# A minibinder against a bacterial histone H3 lysine methyltransferase

The target is a bacterial [histone H3]-lysine(4) N-trimethyltransferase.

Target sequence: MKFWLGKYRPKHPVTTKKGLAGLGLFAENDIPKDDFIIEYKGPLITDEQADEKGGLYLFKVTDTPWTIDGSGRDNTARYINHSCKPNCIAYADGKKIVIYAKKNIKVGEELTYNYGKEYMEDLTCKCPHC

Starting binder sequence: QNYHGEDGPYEPPDDDFLKKLQKDLAELEAELAQTKDKKERKELKMEIRGLKNFIRNVKKQIARAKAAAAAQQ

This is the structural model for those sequences.
């Protein structure tokens, strides 16, 4: 039996369905707290390039001059919606952004993380806790 | 929809998360010691290197968060 030992290899399948704000990302198995879920993928662009490009799915990598352009179809993490009481959290790992379980997640739950106060000023939170 | 501003993640990792990562690293290192297959060993070494790098970055983020909290007291 192969056992998944690494935190950067996905061992928790996810699927897209209608979620809190259009399409969302959902757990296909139980995910223990503090387990790795998925990477937010995309080419690195400078902050200046990100400002010029605009649009959705730009993810700033904290304390670096880089932003990840997550608009590509291979970035499944782009479907993770916002919640003010999320079950996921995004961490910086060098120039990468990785999504971890903030608490135990049951199969079928929608994955969410907190986008942050600045971003939500221009959006409407649709989670049941706001 | 997955938009973040210039500051990125808003919740820094904490000491409990770090302890869990260090436990995971110890488990990977123990598995490597018991693994003989060359392909599996190579994969484990890559995972261990990646996790060591992440732990280092997590320590920096925790230290920065503690320093910022002290400055606000």
């Amino acid at each position: 039996m192969k056992f998944w030992l690494g935190k950067y290899r996905p061992k928790h399948p996810v699927t897209t369905k209608k979620g809190l704000a259009g399409l969302g990302l959902f757990a296909e198995n139980d995910i223990p707290k503090d387990d790795f879920i998925i990477e937010y993928k995309g080419p690195l662009i400078t902050d200046e390039q990100a400002d010029e490009k605009g649009g959705l799915y730009l993810f700033k990598v904290t304390d670096t001059p880089w932003t990840i352009d997550g608009s590509g179809r291979d970035n499944t993490a782009r479907y993770i919606n916002h919640s003010c009481k999320p079950n996921c959290i995004a961490y910086a790992d060098g120039k990468k952004i990785v999504i971890y379980a903030k608490k135990n997640i049951k199969v079928g739950e929608e994955l969410t993380y907190n986008y942050g106060k600045e971003y939500m000023e221009d959006l409407t939170c649709k989670c049941p806790h706001c | 929809q997955n938009y973040h501003g210039e500051d990125g993640p808003y919740e820094p990792p904490d000491d409990d998360f770090l302890k869990k990562l260090q436990k995971d690293l110890a488990e990977l290192e123990a598995e490597l010691a018991q693994t003989k297959d060359k392909k599996e060993r190579k994969e484990l070494k890559m995972e261990i290197r990646g996790l060591k790098n992440f732990i280092r970055n997590v320590k920096k983020q925790i230290a920065r968060a503690k320093a910022a909290a002290a400055a606000q007291q």

All structures and outcomes here are computed predictions, untested by experiment.

## The binder's N-terminal loop and first helix

In round 1, introducing lysine in place of Pro13 and phenylalanine in place of Lys20 sharply lowers the binder's predicted affinity. In the starting design, Pro13 rests on target Tyr91, while Lys20 lies against target Asp34 and forms a salt bridge with Asp35. The variant cannot be placed reliably, so losing these contacts is only a possible cause. The starting design remains the parent sequence.

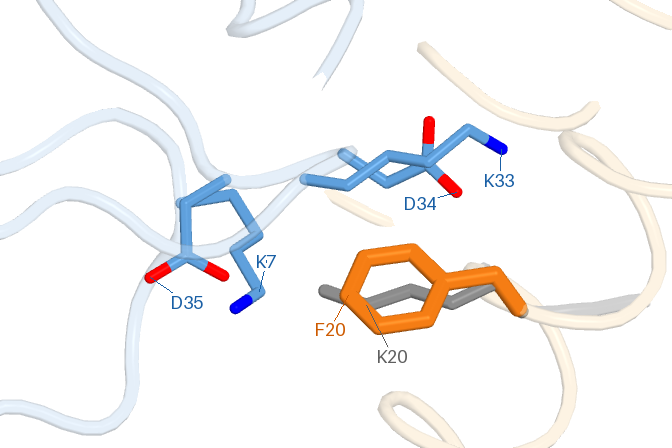
Phenylalanine in place of Lys20, overlaid on the earlier pose near target Asp34 and Asp35, with the old side chain gray, the new one orange and target residues blue. Here and below, any dashes link polar atoms that lie close in one sampled model; a bond that most other predictions lack is treated as absent in the text.

In round 2, with asparagine in place of Pro9 and lysine in place of Tyr10, the binder is predicted to bind about as well. Pro9's contacts with target Phe59, Ala90 and Tyr91 disappear, as does Tyr10's with target Gly116. The pose shifts and binder Tyr3 gains hydrogen bonds to target Asp51, which may compensate. Neither swap is kept.

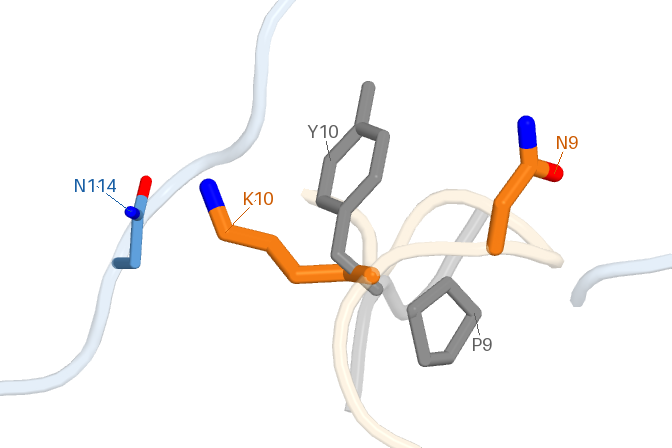
Asparagine in place of Pro9 and lysine in place of Tyr10 near target Asn114, with the old binder overlaid on the new pose.

What round 3's glutamine in place of Asp7 and threonine in place of Pro9 do to predicted binding is strengthen it greatly. Asp7 sits near target Glu118, a like charge. In a shifted pose, neutral Gln7 pairs its backbone with target Leu58 and Lys60, lies against Phe59 and Tyr115, and hydrogen-bonds to Tyr113. Thr9 keeps proline's contacts with target Phe59 and Tyr91 and adds a hydrogen bond to Thr62. Less repulsion and new hydrogen bonds may both contribute, and both swaps enter the parent sequence.

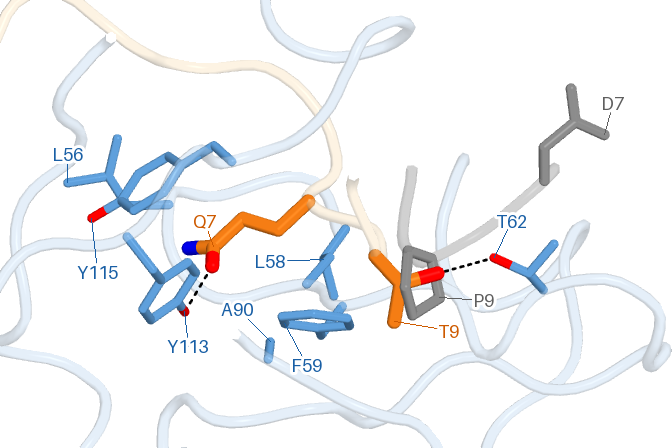
Glutamine in place of Asp7 and threonine in place of Pro9 among target Leu58, Phe59, Thr62 and Tyr113, with the old binder overlaid on the new pose.

## The helical face and the adjoining loop

In round 4, methionine in place of Phe17 and arginine in place of Leu51 are expected to weaken the complex severely. Phe17 nestles against target Asp34, Tyr91 and Tyr100, while Leu51 has no lasting target contact. The variant finds no dependable pose, perhaps because aromatic packing is lost or arginine disturbs the binder's fold. Both swaps are dropped.

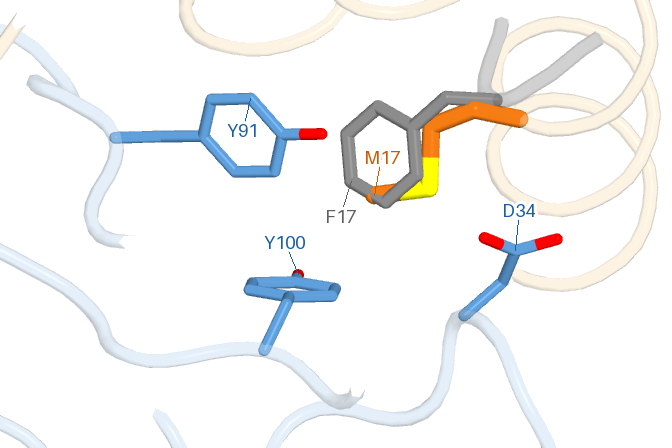
Methionine in place of Phe17 beside target Asp34, Tyr91 and Tyr100.

Alanine in place of Glu6 and phenylalanine in place of Glu47, applied in round 5, yield a tighter predicted binder. Glu6 touches target Leu58 and Lys60 and hydrogen-bonds to Thr67, but lies near acidic Asp47. Uncharged Ala6 sits against target Leu58 and Phe59. Phe47 trades a salt bridge with target Arg9 for packing along Lys7, Tyr8 and Arg9. Either relief of repulsion or broader packing could explain the gain, and both swaps are carried forward.

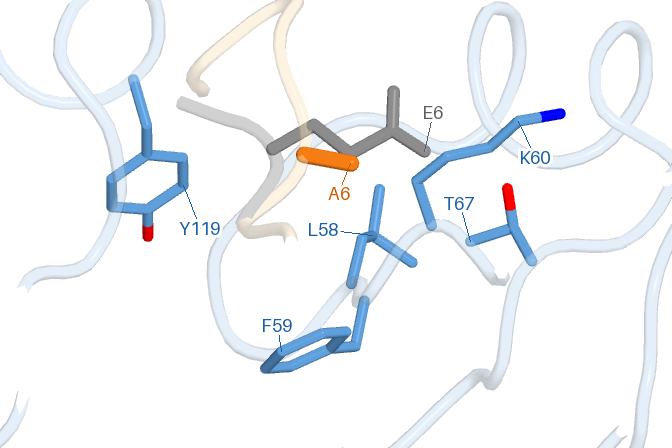
Alanine in place of Glu6 near target Leu58, Phe59, Lys60 and Thr67.

In round 6, introducing aspartate in place of Lys39 and methionine in place of Glu43 greatly lowers predicted affinity. Neither position holds a consistent target contact before or after. Binder Ala6 loses touch with target Phe59, but the contacts do not explain so large a drop. The parent sequence stands.

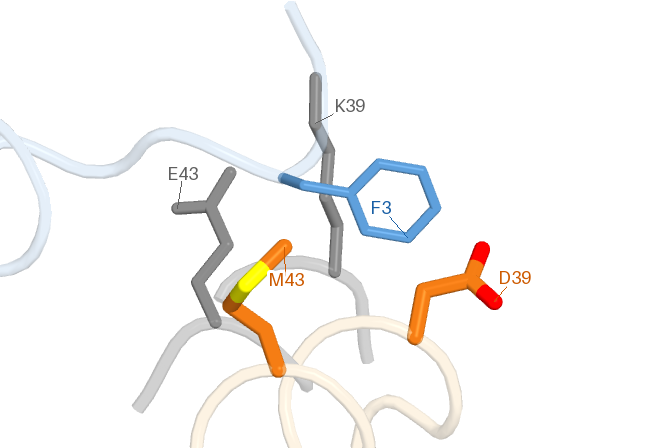
Methionine in place of Glu43 and aspartate in place of Lys39, shown with target Phe3.

In round 7, with glutamine in place of Tyr10 and aspartate again in place of Lys39, the binder is predicted to bind far worse. Tyr10 has no stable partner in the parent sequence, whereas Gln10 reaches target Asn114, Tyr115 and Gly116. Elsewhere, binder Leu21 leaves target Tyr100. Asp39 still lacks a lasting contact, yet rounds 6 and 7 share this charge reversal, suggesting an indirect cost. Neither swap is retained.

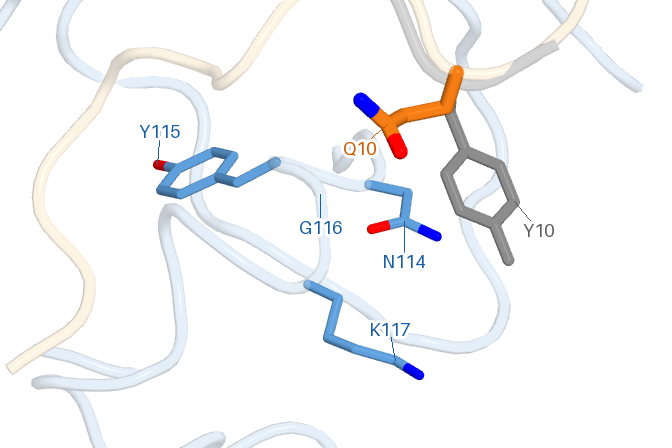
Glutamine in place of Tyr10 beside target Asn114, Tyr115 and Gly116.

## Around target Tyr119 and Arg9

The predicted effect of round 8's arginine in place of Gly5 and glycine in place of Met46 is to strengthen binding. Gly5 only grazes the target, whereas Arg5 lies along target Tyr119 and forms a salt bridge with Asp122. Gly46 gives up most of methionine's contact with target Trp4. A positive charge plausibly suits the acidic surface around Asp122, though the swaps are not tested separately. Both join the parent sequence.

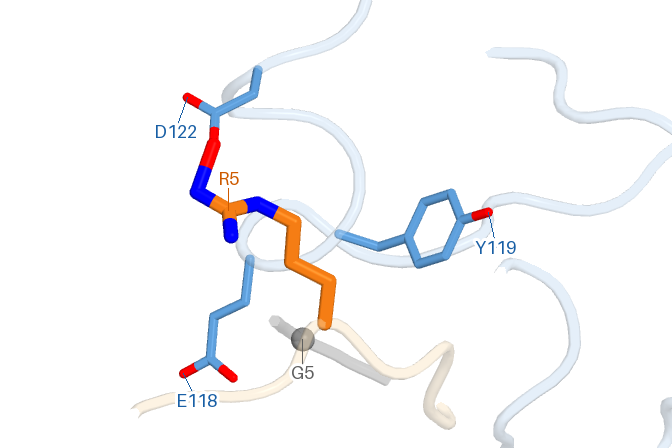
Arginine in place of Gly5 near target Glu118, Tyr119 and Asp122.

In round 9, tryptophan in place of Leu21 and threonine in place of Phe47 are expected to weaken the complex greatly. Leu21 touches target Tyr100, and Phe47 now covers target Gly6, Tyr8, Arg9 and Pro10. No trustworthy pose emerges for the variant. Tryptophan may be too bulky, or threonine too small to replace the ring. Both are discarded.

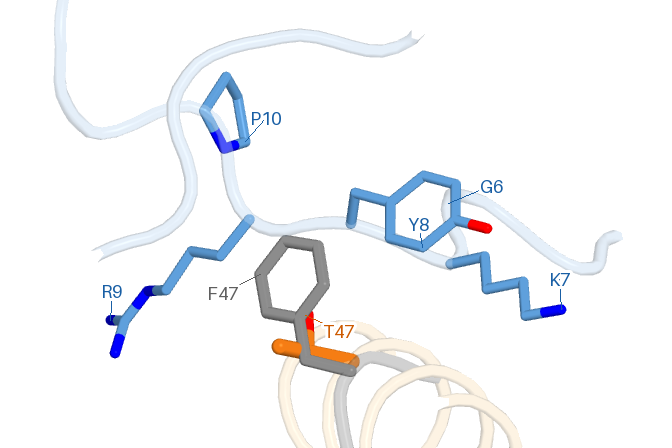
Threonine in place of Phe47, overlaid on the earlier pose beside target Gly6 through Pro10.

Isoleucine in place of Leu21 and tyrosine in place of Phe47, applied in round 10, yield a binder predicted to be roughly equivalent to the parent sequence. Ile21 only brushes target Tyr100, but Tyr47 spans target Lys7 through Pro10, much like phenylalanine. This suggests that either ring suits the patch. The parent sequence is unchanged.

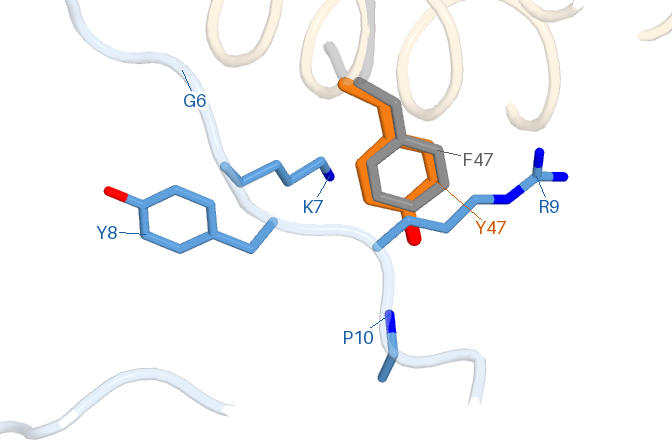
Tyrosine in place of Phe47 beside target Gly6 through Pro10.

## Around target Phe59 and Tyr91

In round 11, introducing asparagine in place of Gln7 and tryptophan in place of Gln61 lowers predicted affinity. The pose shifts, and Asn7 leaves glutamine's site by target Phe59 and Tyr113 for Ile89, Ala90 and Asn114, possibly because it is too short to make the same contacts. Trp61 leans on target Tyr91 and Ala92 but loses glutamine's hydrogen bond to the Ala92 backbone. Neither swap is kept.

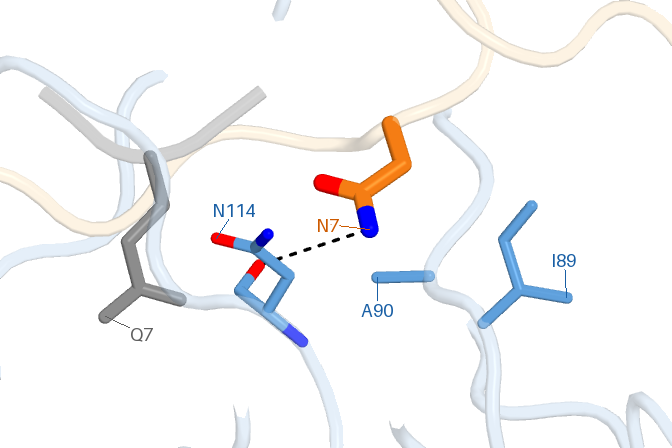
Asparagine in place of Gln7 near target Ile89, Ala90 and Asn114, with the old binder overlaid on the new pose.

In round 12, with alanine in place of Thr9 and glutamine in place of Phe47, modelled binding is far worse. Ala9 still touches target Ala90 and Tyr91 and bonds to Thr62 through its own backbone, but lacks threonine's hydroxyl. Gln47 merely skims the stretch that phenylalanine covers. The missing ring seems the likelier cause, and both swaps are dropped.

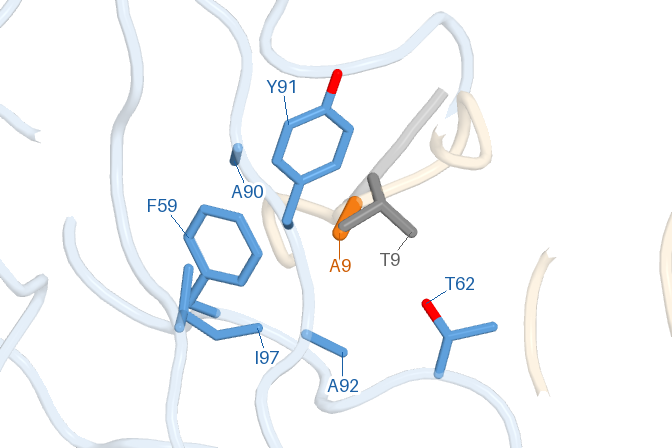
Alanine in place of Thr9 among target Phe59, Thr62, Ala90 and Tyr91.

## Around target Asp34, Tyr100 and Lys60

What round 13's serine in place of Ala6 and methionine in place of Phe17 do to predicted binding is weaken it sharply. Ser6 exchanges contact with target Leu58 for a hydrogen bond to the Lys60 backbone. Met17 keeps phenylalanine's partners, so the contacts alone explain little. Together with round 4, the result hints that a flat ring fits target Tyr91 and Tyr100 better than a flexible chain. The parent sequence stands.

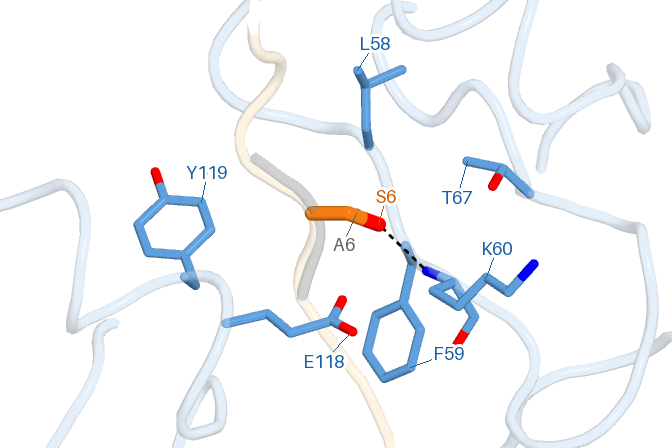
Serine in place of Ala6 near target Leu58, Phe59 and Lys60.

In round 14, alanine in place of Leu21 and asparagine in place of Phe47 are expected to leave the complex far weaker. Ala21 no longer reaches target Tyr100, and Asn47 makes only glancing contact with target Leu5 and Gly6. Both helices lose nonpolar packing, a likely reason for the drop. Neither swap is carried forward.

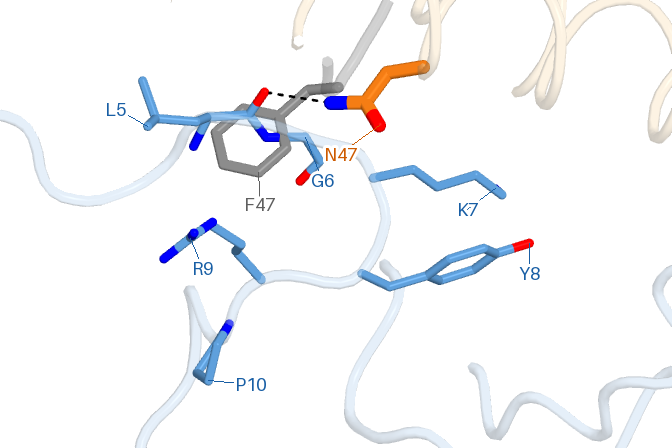
Asparagine in place of Phe47 beside target Leu5 through Pro10.

Arginine in place of Lys20 and glycine in place of Arg64, applied in round 15, yield a much looser predicted binder. Arg20 preserves the salt bridge with target Asp35 and adds a hydrogen bond to the Lys33 backbone. Gly64 loses the salt bridge with target Asp63, and the pose shifts. That loss, or glycine's tendency to loosen helices, may be responsible. Both swaps are set aside.

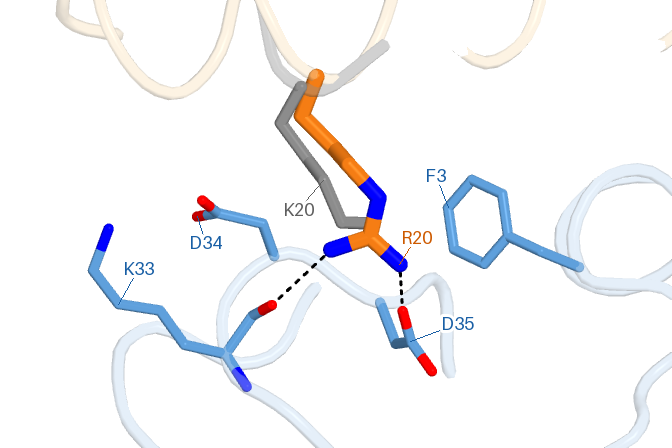
Arginine in place of Lys20 near target Lys33, Asp34 and Asp35.

In round 16, introducing lysine in place of Gln7 and glutamate in place of Phe47 steeply lowers predicted affinity. Lys7 retains the backbone pairing with target Leu58 and Lys60 but hydrogen-bonds to Tyr40 instead of Tyr113. Glu47 regains its salt bridge with target Arg9 and forfeits the ring's packing. The lost packing and a charge enclosed among aromatic residues could each be costly. Neither swap is kept.

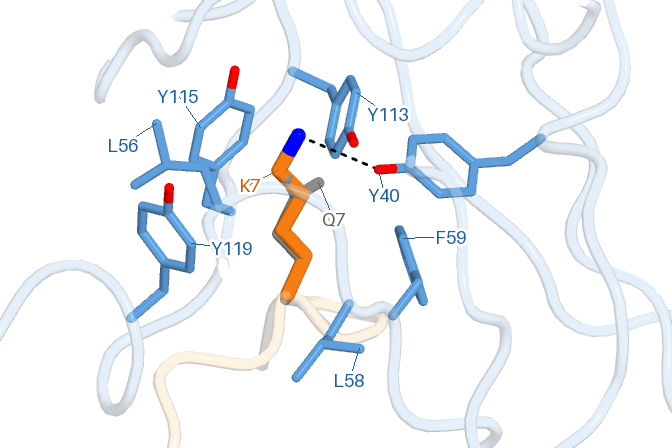
Lysine in place of Gln7 among target Tyr40, Phe59, Tyr113 and Tyr115.

## The whole interface

The best design is the one from round 8, which carries Arg5, Ala6, Gln7, Thr9, Gly46 and Phe47. Its interface is modelled with confidence, and it is predicted to bind far better than the starting design.

Final binder sequence: QNYHRAQGTYEPPDDDFLKKLQKDLAELEAELAQTKDKKERKELKGFIRGLKNFIRNVKKQIARAKAAAAAQQ

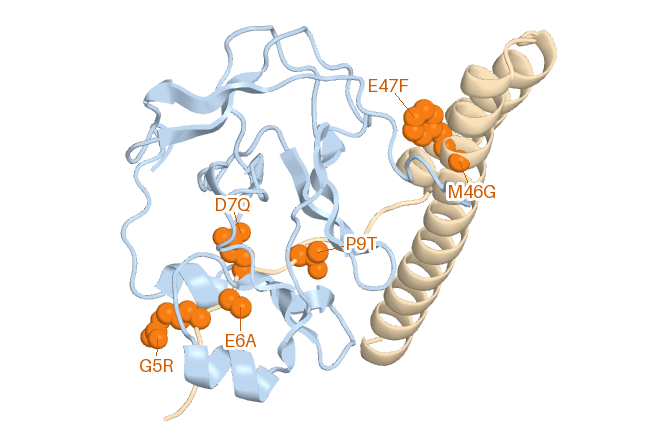
The final complex, with the target pale blue, the binder pale orange and side chains that differ from the start as orange spheres.

In the binder's loop, the predictions favor glutamine at position 7, pairing with the target backbone and reaching Tyr113, and threonine at 9 beside target Thr62. They also favor a small nonpolar residue at 6 and arginine at 5, facing target Asp122.

On the helices, they favor an aromatic ring at 47 over target Tyr8 through Pro10, phenylalanine at 17 against target Tyr91 and Tyr100, and a medium aliphatic residue at 21. Positive charges at 20 and 64 meet target Asp35 and Asp63. Binder Phe54, never varied, also lies against target Tyr91 and Tyr100.

The predictions disfavor acids at binder positions 6, 7 and 39, nonaromatic polar residues at 47, methionine at 17 and glycine at 64. Because the swaps come in pairs, each of these single-position preferences is an inference.